# Designing a minibinder against SigW

The binder covers a mostly helical surface of the ECF RNA polymerase sigma factor SigW from Flavobacteriales, where nonpolar side chains lie among tyrosines and charged residues. The binder has 64 residues and meets this surface with two helices.

Target sequence: MQVYQQYKNMLYNTSFRIVKNQHDAQDVVHDAFMKAFQNISKLEKDLNLGAWLKRIVINCSLDFLRKKKKLGWLQDVTEFLEEEEDTNAYEDISFQIEEVKKALNGLKEKYRIIIVLYLIEDYSHKEIAQQLGVNESTVRNQYRRGKRLLQQQFQNKITS

Starting binder: QLDFPKMLINYISEGYAWLLLIKILKLSGDDDEDDEEEMEEVERMKRRRREEMRRIEERLLRAQ

Every structure and binding outcome here is computed, and nothing has been measured. Each round mutates the working design, the best binder so far.

1. Q: What follows from changing aspartate 3 to leucine and leucine 19 to glutamate? Binder Asp3, in a loop, has no lasting contact, while Leu19 in its first helix touches target Ile93. A: Predicted affinity increases, and both mutations enter the working design. The new leucine meets target Val3 and Gln6, and the glutamate still touches Ile93. Added nonpolar contact may explain the gain, though neither mutation is tested alone.

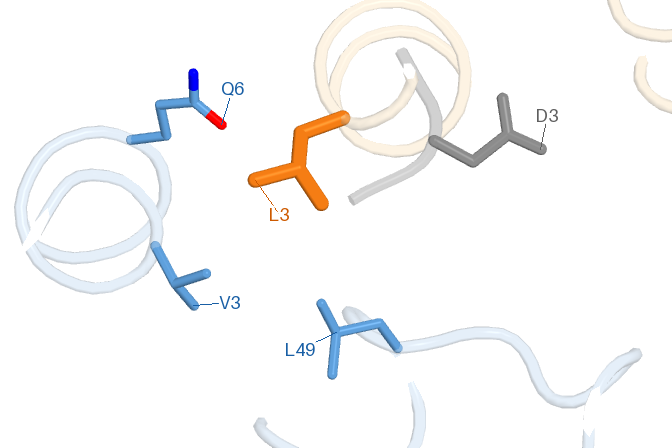
Aspartate 3 to leucine near target Val3, Gln6 and Leu49, with the old side chain gray, the new one orange and target residues blue. Only one of the repeated predictions is pictured each time, with dashes for its possible hydrogen bonds; the text follows the consensus of the predictions, so the two can differ.

2. Q: What about methionine 7 to glutamine with isoleucine 22 to valine? In the first helix, the methionine lies against target Gln6 and Tyr7, the isoleucine against Gln96, Ile97, Val100 and Phe154. A: The pair is predicted to be damaging and is dropped. Valine keeps its partners, but the polar glutamine loses hold, which may be the cost.

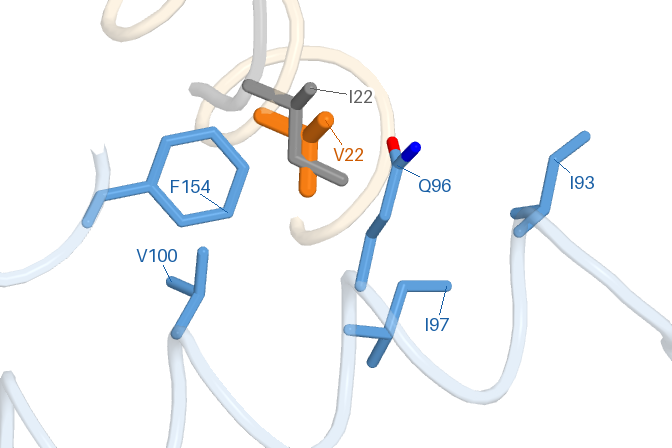
Isoleucine 22 to valine near target Gln96, Ile97, Val100 and Phe154.

3. Q: How do lysine 6 to glutamate, leucine 21 to phenylalanine, aspartate 30 to serine and lysine 46 to phenylalanine fare? Binder Lys6 and Asp30 touch little or nothing. Leu21 meets target Val100, Ile120 and Leu150, while binder Lys46 bonds to target Asp122 and the backbone of Tyr118 and Tyr123. A: Predicted affinity decreases sharply, and the set is discarded. No reliable complex emerges. Phenylalanine cannot supply lysine's polar bonds and might crowd position 21.

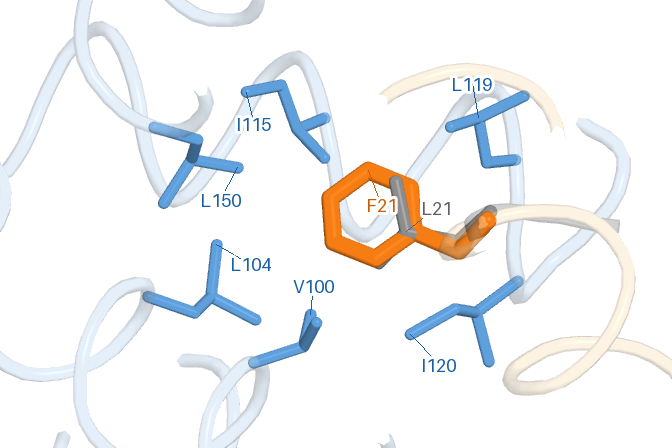
Leucine 21 to phenylalanine near target Val100, Ile120 and Leu150.

4. Q: In the second helix, what comes of glutamate 38 to tryptophan and arginine 49 to asparagine? The glutamate forms a salt bridge with target Lys147, and the arginine grazes Leu119, Ile120 and Asp122. A: They are predicted to be severely damaging, so neither stays. Tryptophan rests on target Tyr143 and Lys147, and asparagine makes no lasting contact. Ring packing apparently cannot make up for the lost charges.

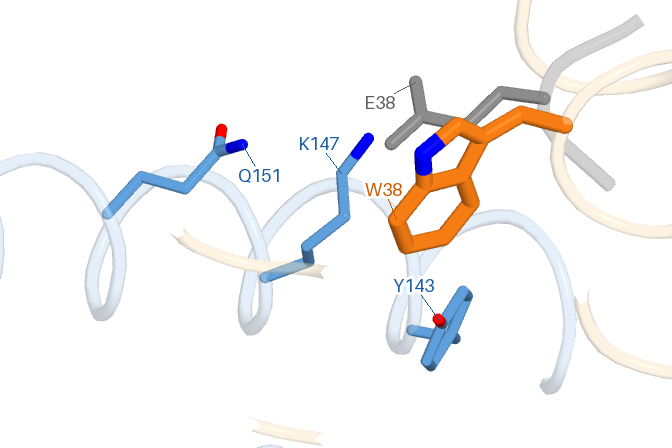
Glutamate 38 to tryptophan near target Tyr143, Lys147 and Gln151.

5. Q: What happens with aspartate 30 to tyrosine and glutamate 43 to phenylalanine? The loop aspartate has no regular partner, and the glutamate hydrogen-bonds to target Tyr118. A: Predicted affinity decreases greatly, and the working design stands. The binder cannot be placed with confidence, so losing that hydrogen bond is only a possible cause.

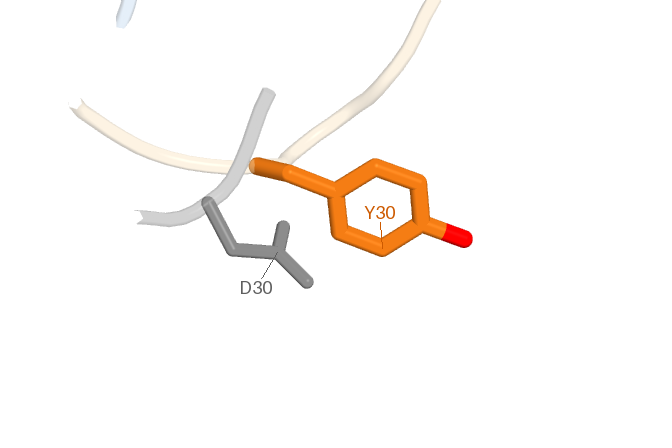
Aspartate 30 to tyrosine, with no target residue near enough to draw.

6. Q: What of lysine 26 to serine and glutamate 38 to aspartate? The lysine hydrogen-bonds to target Gln96 and lies against Phe154, while the glutamate pairs with Lys147. A: The combination is predicted to be damaging and is set aside. Aspartate preserves the salt bridge, but serine only brushes Phe154, suggesting that position 26 needs more reach.

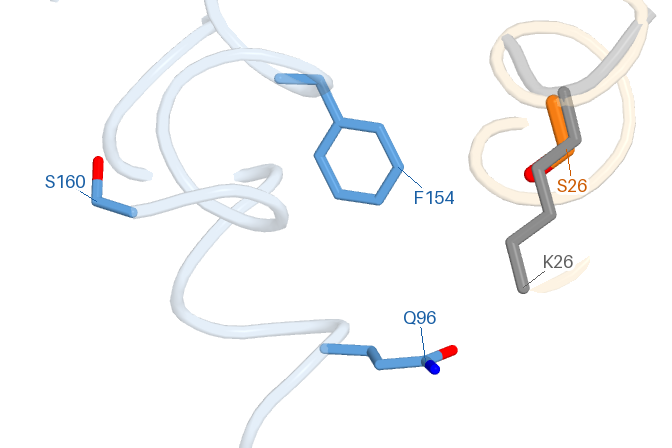
Lysine 26 to serine near target Gln96, Phe154 and Ser160.

7. Q: How does the binder take leucine 3 to phenylalanine and glutamate 38 to leucine? The old leucine touches target Val3 and Gln6, and the glutamate pairs with Lys147. A: Predicted affinity decreases, and neither is kept. The binder shifts, and both positions lose their contacts. An uncharged leucine cannot form the salt bridge, which probably contributes.

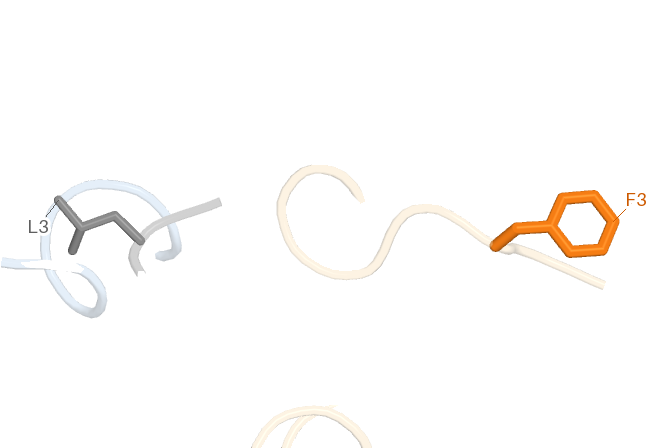
Leucine 3 to phenylalanine, with the old binder overlaid on the new pose and no target residue near enough to draw.

8. Q: What results from tyrosine 11 to lysine, alanine 17 to isoleucine, lysine 26 to arginine and arginine 49 to asparagine? The first three respectively contact target Met10, Ile120, and Gln96 with Phe154; the last skims the Asp122 region. A: The set is predicted to be damaging and is dropped. Isoleucine still meets Ile120, but the Met10 contact and Gln96 hydrogen bond vanish, so the cost may be shared.

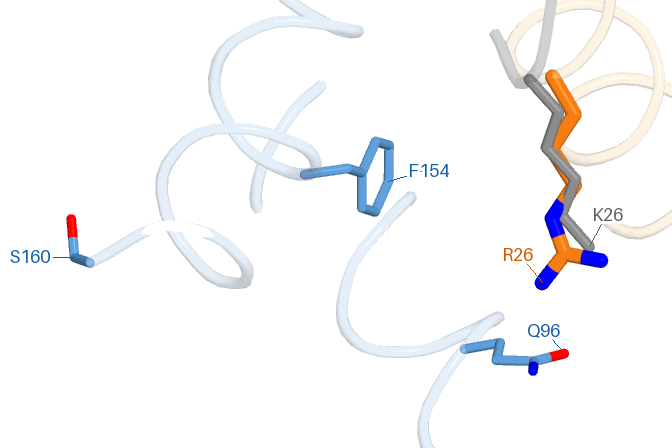
Lysine 26 to arginine near target Gln96, Phe154 and Ser160.

9. Q: What about tryptophan 18 to isoleucine, isoleucine 22 to valine, lysine 26 to asparagine and aspartate 35 to glutamate? The tryptophan spans target Arg17, Ile97, Val100, Lys101, Leu104 and Ile120. The next two share target Gln96 and Phe154, and the aspartate pairs with Arg144. A: Predicted affinity decreases, so none is retained. The salt bridge survives, but the binder moves, position 18 keeps only Ile97 and Lys101, and positions 22 and 26 nearly disengage. Shrinking these neighbours together probably leaves the surface underfilled.

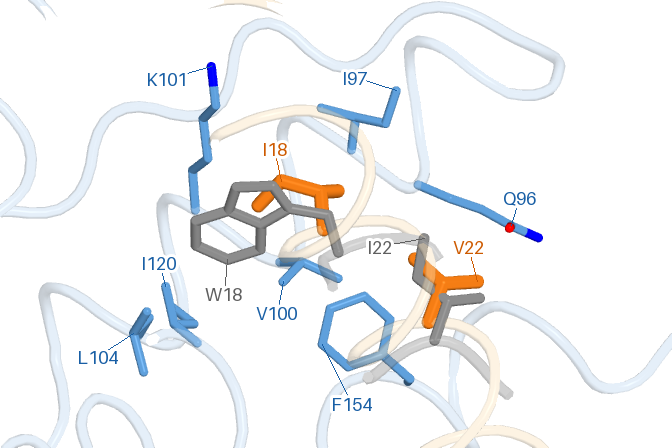
Tryptophan 18 to isoleucine and isoleucine 22 to valine near target Ile97, Val100 and Lys101.

10. Q: How do glycine 15 to arginine, tryptophan 18 to phenylalanine, isoleucine 22 to valine and glutamate 57 to arginine fare? The glycine and glutamate lack steady partners, while the other two cover the patch around target Ile97 and Val100. A: They are predicted to be advantageous, and all carry forward. Binder Arg15 hydrogen-bonds to target Ser94 and touches Ile97, and binder Arg57 reaches target Asn48. Phenylalanine and valine preserve most of the packing, so the gain may come from new contacts around a patch that stays covered.

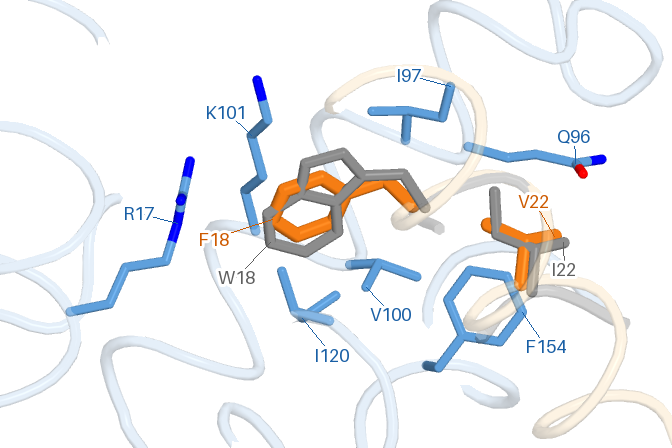
Tryptophan 18 to phenylalanine and isoleucine 22 to valine near target Arg17, Ile97, Val100 and Phe154.

11. Q: What comes of methionine 7 to arginine and glutamate 38 to aspartate? The methionine now just grazes target Gln6, and the glutamate pairs with Lys147. A: The pair is predicted to be tolerated, without a gain, and is not adopted. Arginine settles against Gln6 as binder Leu3 leaves it, and the salt bridge persists, plausibly an even trade.

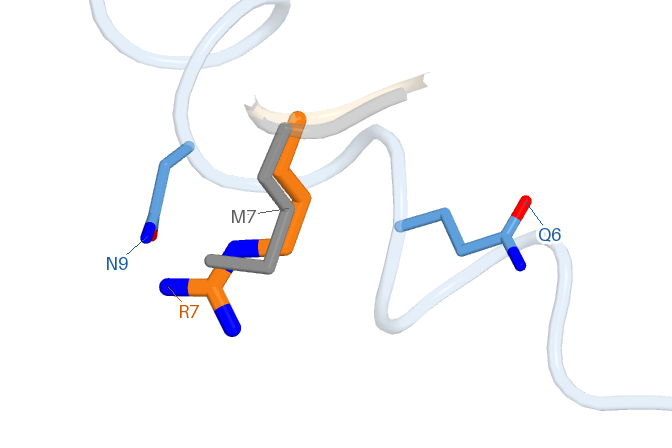
Methionine 7 to arginine near target Gln6 and Asn9.

12. Q: And methionine 7 to arginine with isoleucine 24 to valine? The methionine skims target Gln6, and the isoleucine, in the first helix, rests on target Leu119. A: Predicted affinity increases, and both join the working design. Arginine only brushes target Gln5 and Gln6. Valine keeps Leu119, which binder Leu20 now reaches too. The smaller residue may let the helix sit closer, but the contacts do not settle the cause.

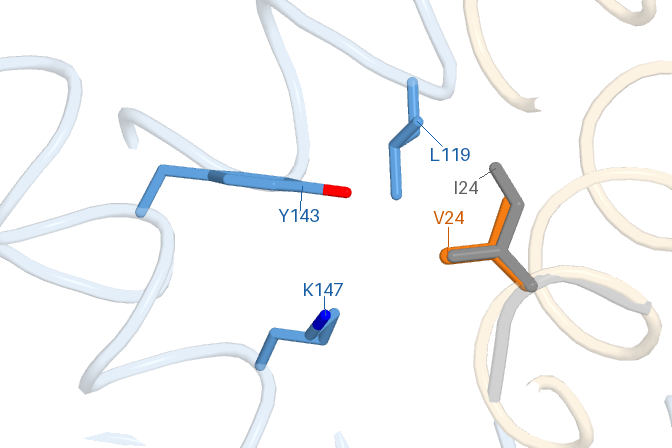
Isoleucine 24 to valine near target Leu119, Tyr143 and Lys147.

13. Q: What follows lysine 6 to leucine and methionine 39 to tyrosine? The lysine touches target Tyr7, and the methionine, in the second helix, meets target Tyr118, His125 and Tyr143. A: Predicted affinity is about level, and the working design stands. Leucine keeps Tyr7, while tyrosine retains only His125. Binder Leu3 regains target Gln6, perhaps offsetting the loss.

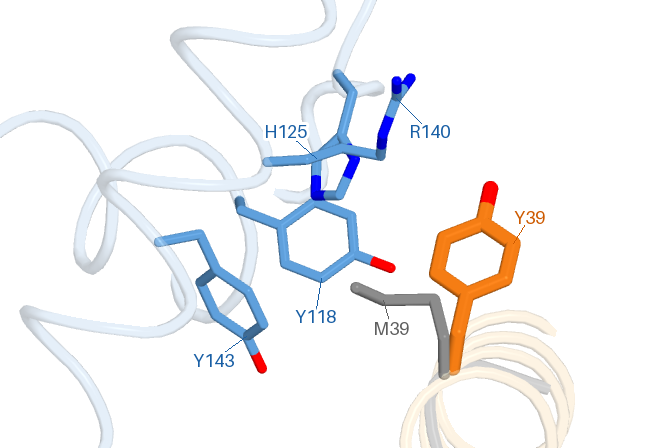
Methionine 39 to tyrosine near target Tyr118, His125 and Tyr143.

14. Q: What if methionine 39 to tyrosine comes with aspartate 35 to glutamate? The methionine touches those same rings, and the aspartate pairs with target Arg144. A: Both are predicted to be tolerated, but neither is kept. Tyrosine again touches only His125, and glutamate holds the salt bridge, suggesting that either acid serves here.

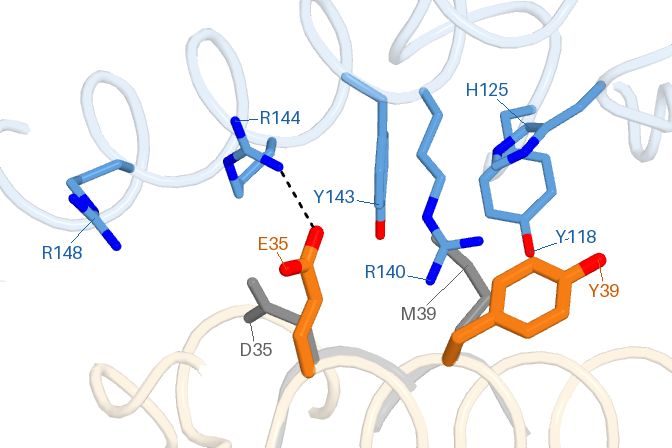
Methionine 39 to tyrosine and aspartate 35 to glutamate near target His125, Tyr143 and Arg144.

15. Q: What happens with glutamate 19 to leucine and leucine 25 to asparagine? The glutamate touches target Ile93, and the old leucine lies against Leu150, Gln151 and Phe154. A: Predicted affinity decreases steeply, and both are rejected. Asparagine keeps those neighbours and adds a hydrogen bond to the Gln151 backbone, but burying a polar amide is probably costly. Position 19 also leaves Ile93, and binder Arg15 loses target Ser94 and Ile97.

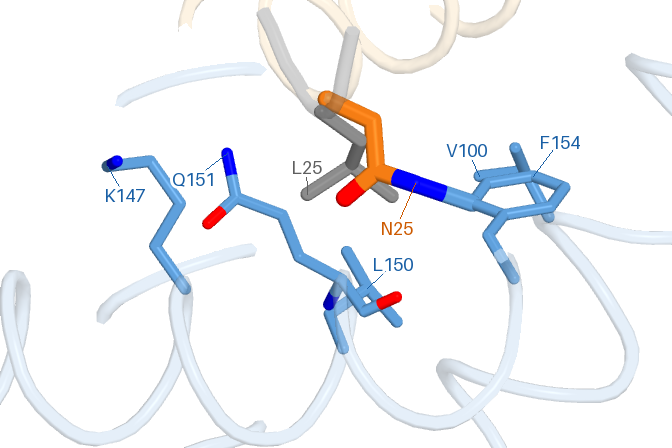
Leucine 25 to asparagine near target Leu150, Gln151 and Phe154.

16. Q: How do alanine 17 to leucine and glutamate 43 to tyrosine fare? The alanine sits against target Ile120, and the glutamate hydrogen-bonds to Tyr118. A: They are predicted to be highly damaging and are dropped. With no dependable model of the complex, crowding at either position is only a guess.

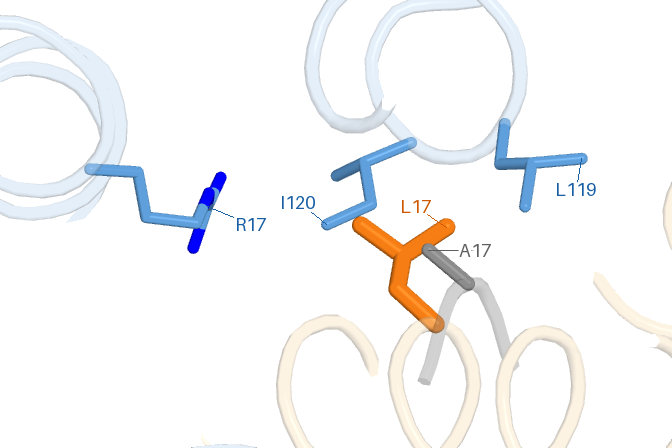
Alanine 17 to leucine near target Arg17, Leu119 and Ile120.

The best design combines the mutations of rounds 1, 10 and 12. Its predicted affinity is far above that of the start, and its interface is modelled with confidence.

Final binder: QLLFPKRLINYISERYAFELLVKVLKLSGDDDEDDEEEMEEVERMKRRRREEMRRIRERLLRAQ

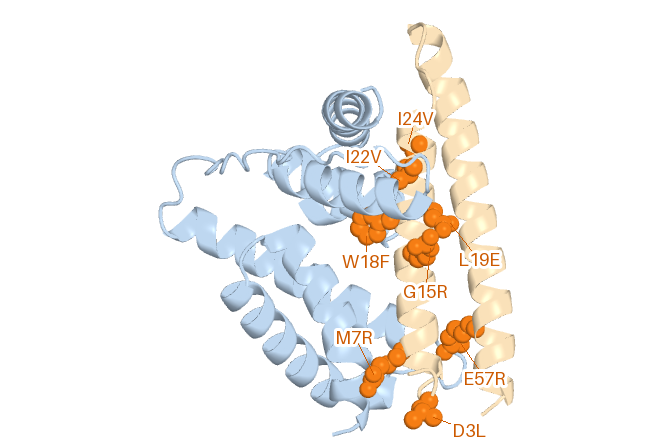
The final complex, with the target pale blue, the binder pale orange and side chains that differ from the start as orange spheres.

In the binder's first helix, the predictions favor a nonpolar face: small Ala17, an aromatic ring at 18, Leu21, Val22, Val24 and Leu25. These cover target Ile97, Val100, Leu119, Ile120, Leu150 and Phe154. Long polar side chains suit the edges, with binder Arg15 reaching target Ser94 and binder Lys26 reaching target Gln96.

In the second helix, they favor complementary polar groups: acids at 35 and 38 for target Arg144 and Lys147, glutamate at 43 for target Tyr118, and basic residues at 46, 49 and 50 for target Asp122. Position 39 appears more forgiving.

The predictions disfavor aromatic or nonpolar replacements for the charges at 38, 43 and 46, a polar residue at 25, and shrinking 18, 22 and 26 together. Since every round combines mutations, each single-position preference remains an inference.